# Tuning a helical minibinder against a Microthrix acetyltransferase

Target sequence: MDLTEPTLTIEAVGPKQWDRVRALRLASLREDPQSFFKLLSEEIGLTEDEWRARLASVNTWVAVLDGVDVGVVTSSPDRENPTAAHLSGLWVAPAGRRRRTAVALSGAVVERAGSEGFRRVVLWVASANHGADALYAGLGFTRTGRTDTFKPPRDLYTEWELELVL

Starting binder sequence: SELEEELEKLQNQLKEIEMEMEHVREIIENPKYSEEAKERARRAYKVLEEFKREYEQEIAEVKREMEQ

Predicted starting complex, target first:
């Protein structure tokens, strides 16, 4: 290990790491609430058992920079199209930015989806989130043409579906 | 200024928390929701109240610094 350079690792996590995932998820909803479909209030009241059950049902990765959790992403089979993997909840804390952390996290999702035989990865991004647009375009994602609106109380916001064909 | 930008960010965060609390209160008070959903909402409301008080204190501190 080169002690003069920061070390970024992407760790697959499960129910035993529920508190780490909860901390990152709640931070994301507090810092960037308009970037996510879920509300802070929908997740802040979940119990340990509810968090563990969620983590048992999806694939989750945490980015760790020099021993500090700095990012999170989740994937699961898409509910409407079982040949697609759905990427959700991608967030990088300020401490993890400028290290290509979001690229590394997204790459873990794409790699796992390919290894599991999915034909594509899909995700939804808020239309005003230009940083996410640039990130996903750089990874080869393109718009599918589907749009939706957030649920109240944020129903004035639009989101676009993006896909990466594997 | 730096203090003015910090104050605006805190005020926006407080507005988001208050919106979330109102949403949660509507769940607690609406008979169409299950008792499990209402209990989850009650836990959320309690934590949101703590966040609200933290933001209110931070806002007050920034305002005092701006008066100097």

The target was a putative GCN5-related N-acetyltransferase from Microthrix, and the binder was a 68-residue miniprotein that met it with two helices. Nothing was measured in the laboratory: every structure and every effect on binding was a computed prediction.

The site mixed nonpolar side chains, exposed backbone and charged groups. At the start, binder helix 1 lay across target P33, L39, L40, S41 and P153, with salt bridges to target E31 and R154. Helix 2 reached target R30, I44, G45 and E50. Each round changed the best design so far and was compared with it.

## Round 1: positions 16 and 23

E to F at position 16 and H to Y at position 23, both in binder helix 1, were together predicted to be beneficial. Binder E16 had rested on target P33 and formed a salt bridge with target R154. The phenylalanine gave up that bridge and covered both P33 and Q34 in a target loop. The tyrosine kept the histidine's contact with target L39 and also reached target P153.

Aromatic rings often sit well against proline, which may explain the gain, though neither mutation could be credited alone. Both were carried forward.

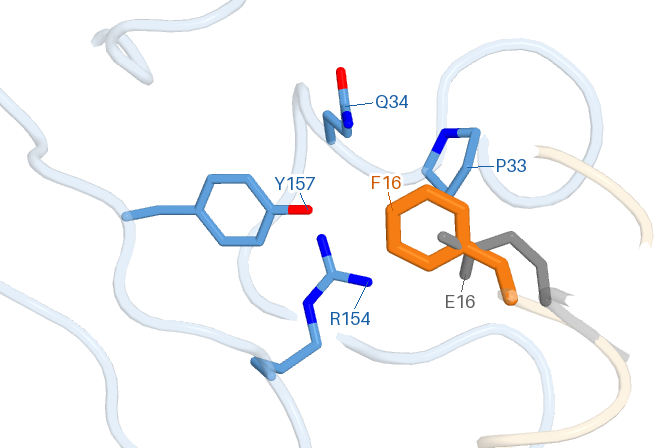
E to F at position 16, with the old side chain in gray, the new one in orange, and target P33, Q34, R154 and Y157 in blue. The close-ups each come from a single predicted structure, whose polar contacts are dashed; the text follows the consensus of the predictions, so the two can differ.

## Round 2: position 40

R to S at position 40, in helix 2, was predicted to be deleterious. The arginine had lain against target G45 and paired with the negative charge of target E50, whereas serine only grazed G45. A short, uncharged side chain cannot make that salt bridge, which was the likely cost. The binder kept R40.

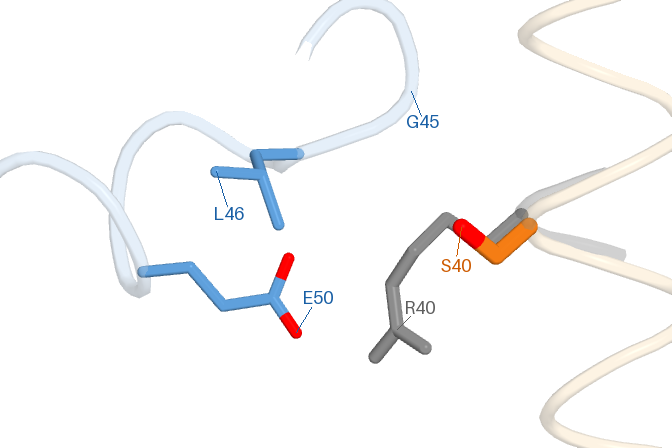
R to S at position 40, beside target G45, L46 and E50.

## Round 3: position 20

For E to H at position 20, in helix 1, the prediction was strongly beneficial. The glutamate had contacted target L39, L40 and S41, hydrogen bonding to the backbone of the last two and to the S41 side chain. Histidine kept a bond to S41, but settled against target L29 and F37 and bonded to the backbone of target P33.

The binder also moved. Its Q13 and I17 came onto target P33, and Q13 bonded to the backbone of target E31. Binder K9, Y23 and F51 lost contacts with target E31, L39 and L40, respectively. Histidine offers a flat face for packing and ring nitrogens for hydrogen bonding, a combination that seemed to suit nonpolar residues beside exposed backbone. This became the best design so far.

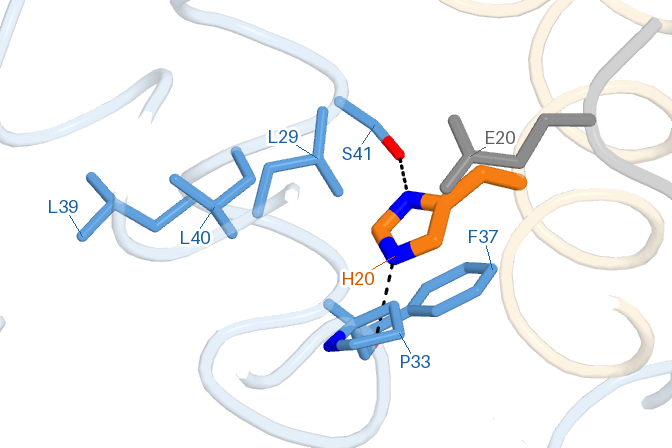
E to H at position 20, among target L29, P33, F37, L39, L40 and S41.

## Round 4: positions 20 and 43

Combining H to S at position 20 with R to D at position 43 was predicted to be deleterious. Serine lost both of the histidine's hydrogen bonds and only brushed target L29, F37 and L40. In helix 2, binder R43 had touched target G45, bonded to its backbone and formed a salt bridge with target E50; aspartate found no lasting partner.

The binder shifted, and its N12 and Q13 made new hydrogen bonds around target D32 and Q34, apparently too little compensation. The loss could not be divided between the mutations, and neither was kept.

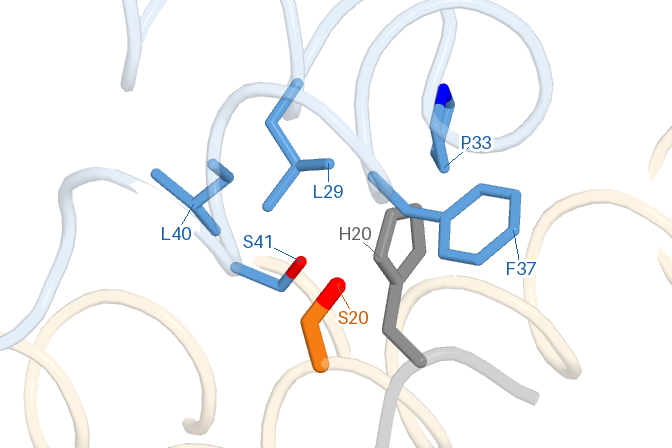
H to S at position 20, with target L29, P33, F37, L40 and S41.

## Round 5: position 22

E to A at position 22, in helix 1, was predicted to be neutral. The glutamate had only skimmed target P153, and alanine made no consistent contact, although binder M19 gained one with target R154. A side chain so marginal to the interface probably had little to lose. The design retained E22.

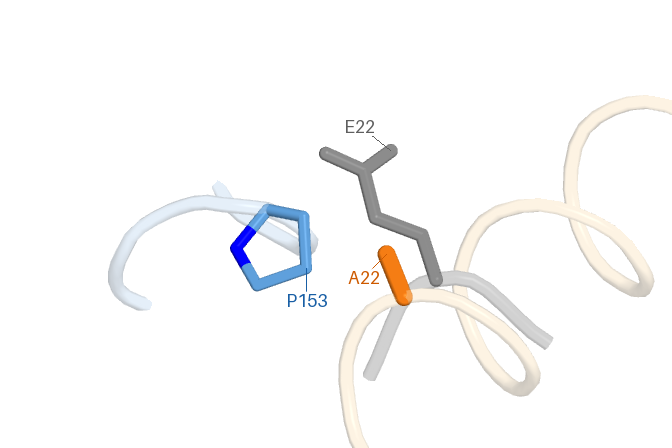
E to A at position 22, shown with target P153.

## Round 6: position 44

A deleterious effect was predicted for A to I at position 44, in helix 2. The binder's alanine had fitted against the target's I44, while the new isoleucine met target G45 and the binder shifted. Binder F16 gained target F37, but binder M19 lost it, and binder H20 lost both target L29 and its bond to the P33 backbone. The larger, branched side chain may have displaced helix 1 indirectly. Alanine stayed.

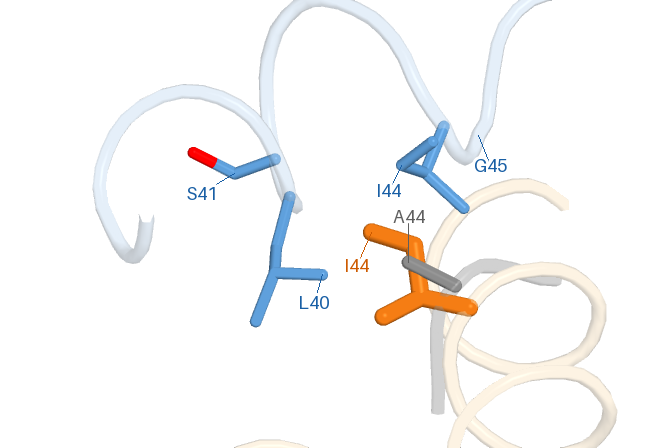
A to I at binder position 44, near target L40, S41, I44 and G45.

## Round 7: position 20

H to Q at position 20 was predicted to be strongly deleterious. Glutamine retained contact with target F37, but lost target L29 and the hydrogen bonds to target P33 and S41. Its amide can sometimes stand in for a histidine nitrogen, yet here a flexible chain apparently could not reproduce the ring's fit. The mutation was discarded.

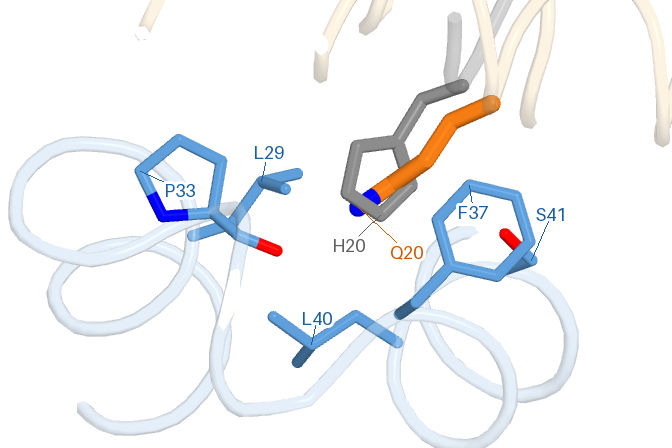
H to Q at position 20, with target L29, P33, F37, L40 and S41.

## Round 8: position 55

Y to I at position 55, in helix 2, was predicted to be beneficial. The tyrosine had hydrogen bonded to the backbone of target R30; isoleucine packed against that residue instead. Two salt bridges appeared as well, from binder E58 to target R30 and from binder K9 to target E31.

Arginine has a nonpolar stem beneath its charged tip. The smaller isoleucine may have used that stem while letting nearby charges approach each other. The mutation joined the best design so far.

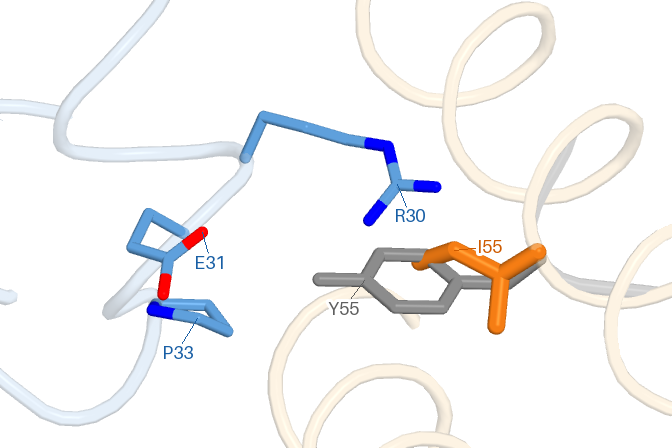
Y to I at position 55, beside target R30, E31 and P33.

## Round 9: position 43

On its own, R to D at position 43 had a strongly deleterious predicted effect. The arginine's bond to the target G45 backbone and its salt bridge with target E50 disappeared, leaving aspartate in faint contact with G45. Binder M19 also lost target F37. A short, negative side chain was probably a poor match for a surface offering a glutamate, so binder R43 remained.

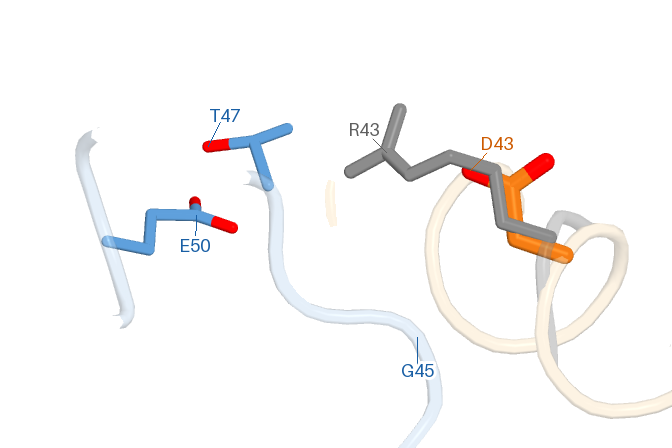
R to D at position 43, near target G45, T47 and E50.

## Round 10: positions 20 and 23

H to I at position 20, paired with Y to Q at position 23, was predicted to be strongly deleterious. In the best design so far, binder H20 touched target L29, P33 and F37 and bonded to the P33 backbone; isoleucine kept only F37. Binder Y23 had by then come to rest on target S41, whereas glutamine scarcely reached target F37 and P153.

Binder K9, I17 and M19 lost contacts too, suggesting that much of helix 1 had loosened. Neither mutation's share was isolated, and both were dropped.

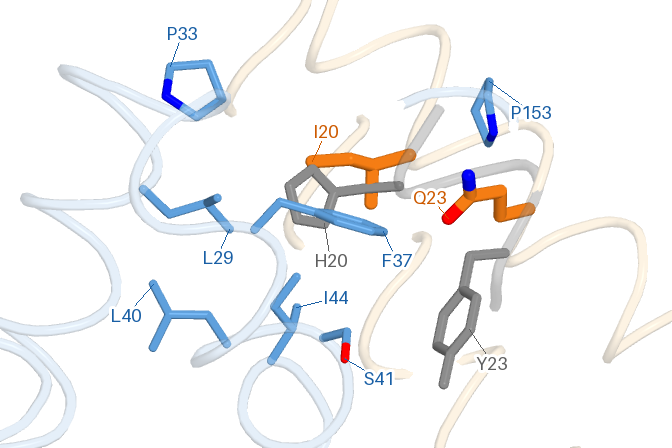
H to I at position 20 and Y to Q at position 23, with target residues including L29, P33, F37, S41 and P153.

## Round 11: position 44

A to I at position 44, now in the binder carrying I55, was predicted to be strongly deleterious. The isoleucine kept alanine's contact with target I44 and added target G45. However, binder I17 and H20 both lost target L29, and binder M19 lost target F37. As in round 6, extra bulk on helix 2 seemed to cost packing on helix 1. Alanine was again retained.

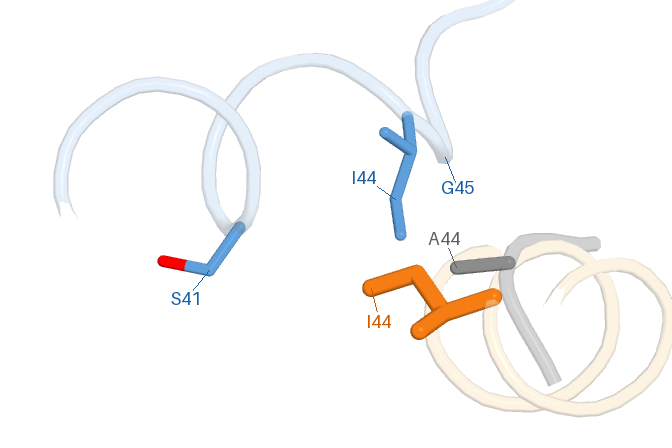
A to I at binder position 44, beside target S41, I44 and G45.

## Round 12: position 20

The prediction for H to L at position 20 was strongly deleterious. Leucine still reached target L29 and F37, but lost target P33 and had no polar group to bond with its backbone. Binder K9, I17 and M19 lost their respective contacts with target E31, L29 and F37. Nonpolar packing alone appeared insufficient here, and histidine stayed.

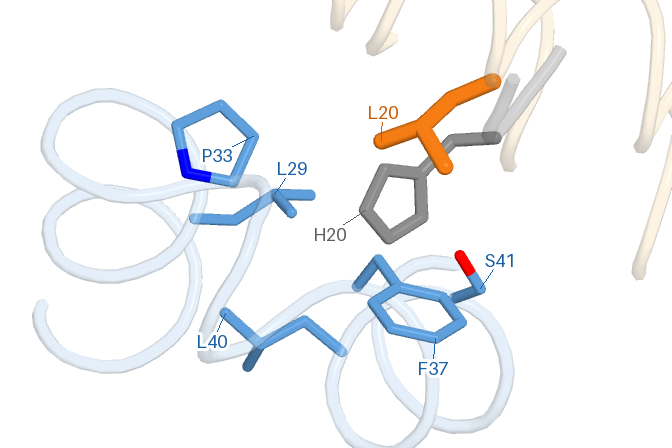
H to L at position 20, among target L29, P33, F37, L40 and S41.

## Round 13: position 16

F to I at position 16 was predicted to be deleterious. Both side chains lay against target P33 and Q34, so the local contacts did not explain the difference. A flat ring may have covered the loop better, and the salt bridge from binder K9 to target E31 was also lost. The binder kept F16.

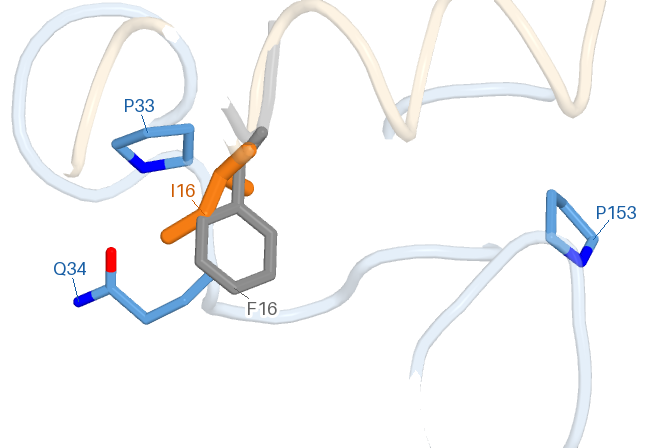
F to I at position 16, with target P33, Q34 and P153.

## Round 14: position 23

Changing Y to D at position 23 gave a deleterious prediction. Aspartate exchanged the tyrosine's packing against target S41 for a salt bridge with target R154. Meanwhile, binder M19, H20 and R40 lost packing against target F37, L29 and E50, respectively. The new charge pair apparently did not repay those losses, and tyrosine remained.

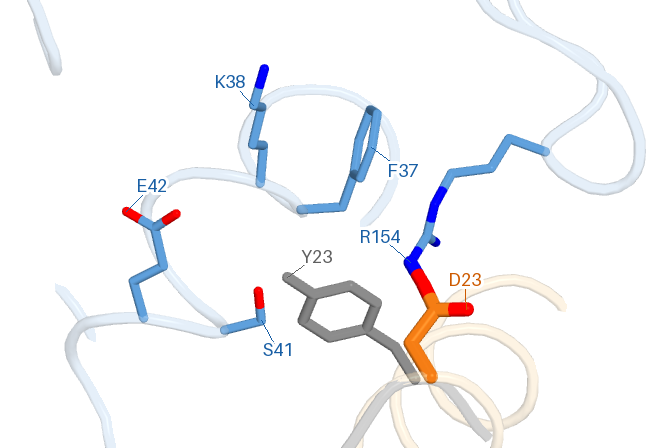
Y to D at position 23, near target F37, K38, S41, E42 and R154.

## Round 15: positions 19 and 44

Together, M to Y at position 19 and A to Q at position 44 were predicted to be strongly deleterious. In helix 1, the methionine had spanned target F37 and P153; tyrosine held only P153. The glutamine stayed against target I44 and added a bond to the target S41 backbone, but binder Q13 lost target P33, and binder I17 and H20 lost target L29. Either enlarged side chain could have disturbed the fit. Neither was carried forward.

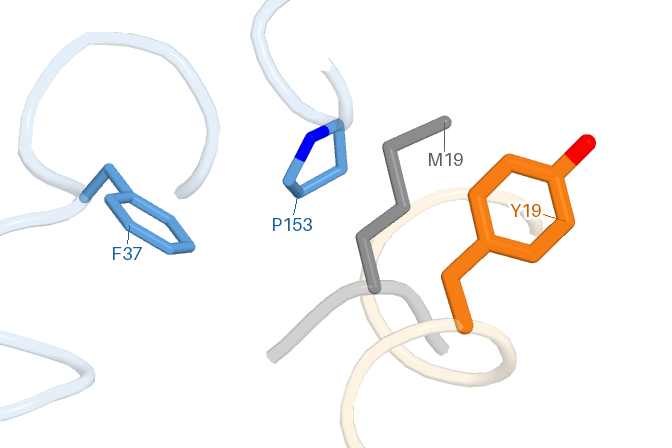
M to Y at position 19, beside target F37 and P153.

## Round 16: position 20

H to Y at position 20 was predicted to be strongly deleterious. Tyrosine preserved the backbone bond to target P33 and the packing against target P33 and F37, but met target L40 in place of L29. Binder I17, M19 and Y23 lost target L29, F37 and S41, respectively. A ring and a hydrogen bond were thus not enough, perhaps because the longer side chain held its neighbours away from the target. Histidine was retained.

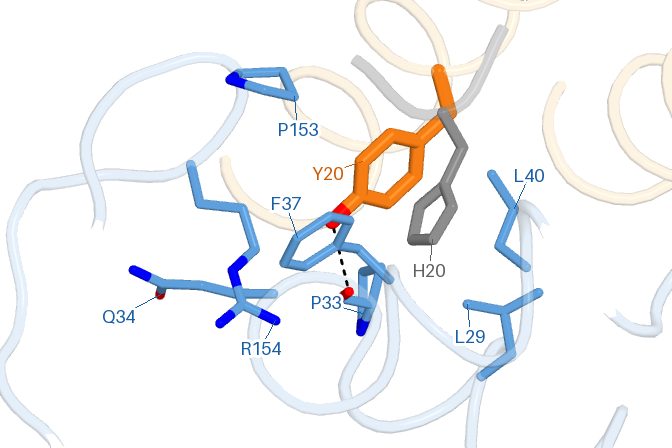
H to Y at position 20, with target residues including L29, P33, F37 and L40.

## The best design and what the target wanted

The best design overall came from round 8, and its predicted binding was far better than that of the start. It carried E to F at position 16, E to H at position 20, H to Y at position 23 and Y to I at position 55, and its interface was modelled with confidence.

Final binder sequence: SELEEELEKLQNQLKFIEMHMEYVREIIENPKYSEEAKERARRAYKVLEEFKREIEQEIAEVKREMEQ

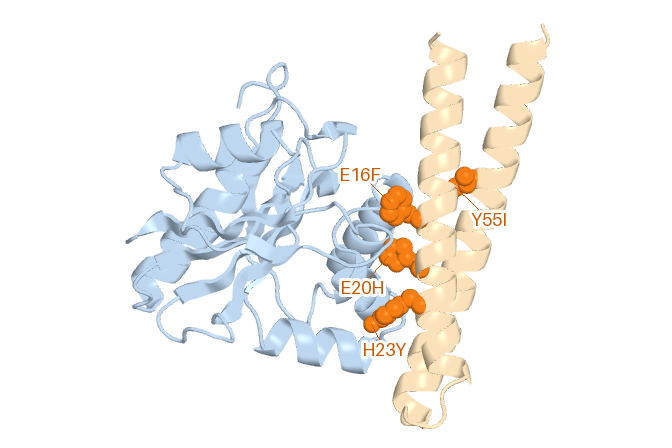
The whole final complex, with the target in pale blue, the binder in pale orange and the side chains that differ from the start as orange spheres.

On helix 1, the predictions most clearly favored histidine at position 20, the only residue tried there that both packed against target L29 and bonded to the target P33 backbone. Around it, they favored an aromatic ring at 16 over target P33 and Q34, and tyrosine over aspartate at 23. Binder I17 on target L29 and binder M19 on target F37 completed this patch, and many deleterious variants lost one or both contacts. Binder K9 and Q13 added polar links to target E31.

On helix 2, the predictions favored arginines at 40 and 43 facing target E50, a small alanine at 44 against target I44, and isoleucine over tyrosine at 55. Binder L48 and F51 supplied nonpolar packing around target L29, while binder E54 and E58 paired with target R30. The changes to avoid, by these predictions, were replacing histidine 20, removing either arginine, adding bulk at 44, and gaining a local contact at the expense of the packing on target L29 and F37.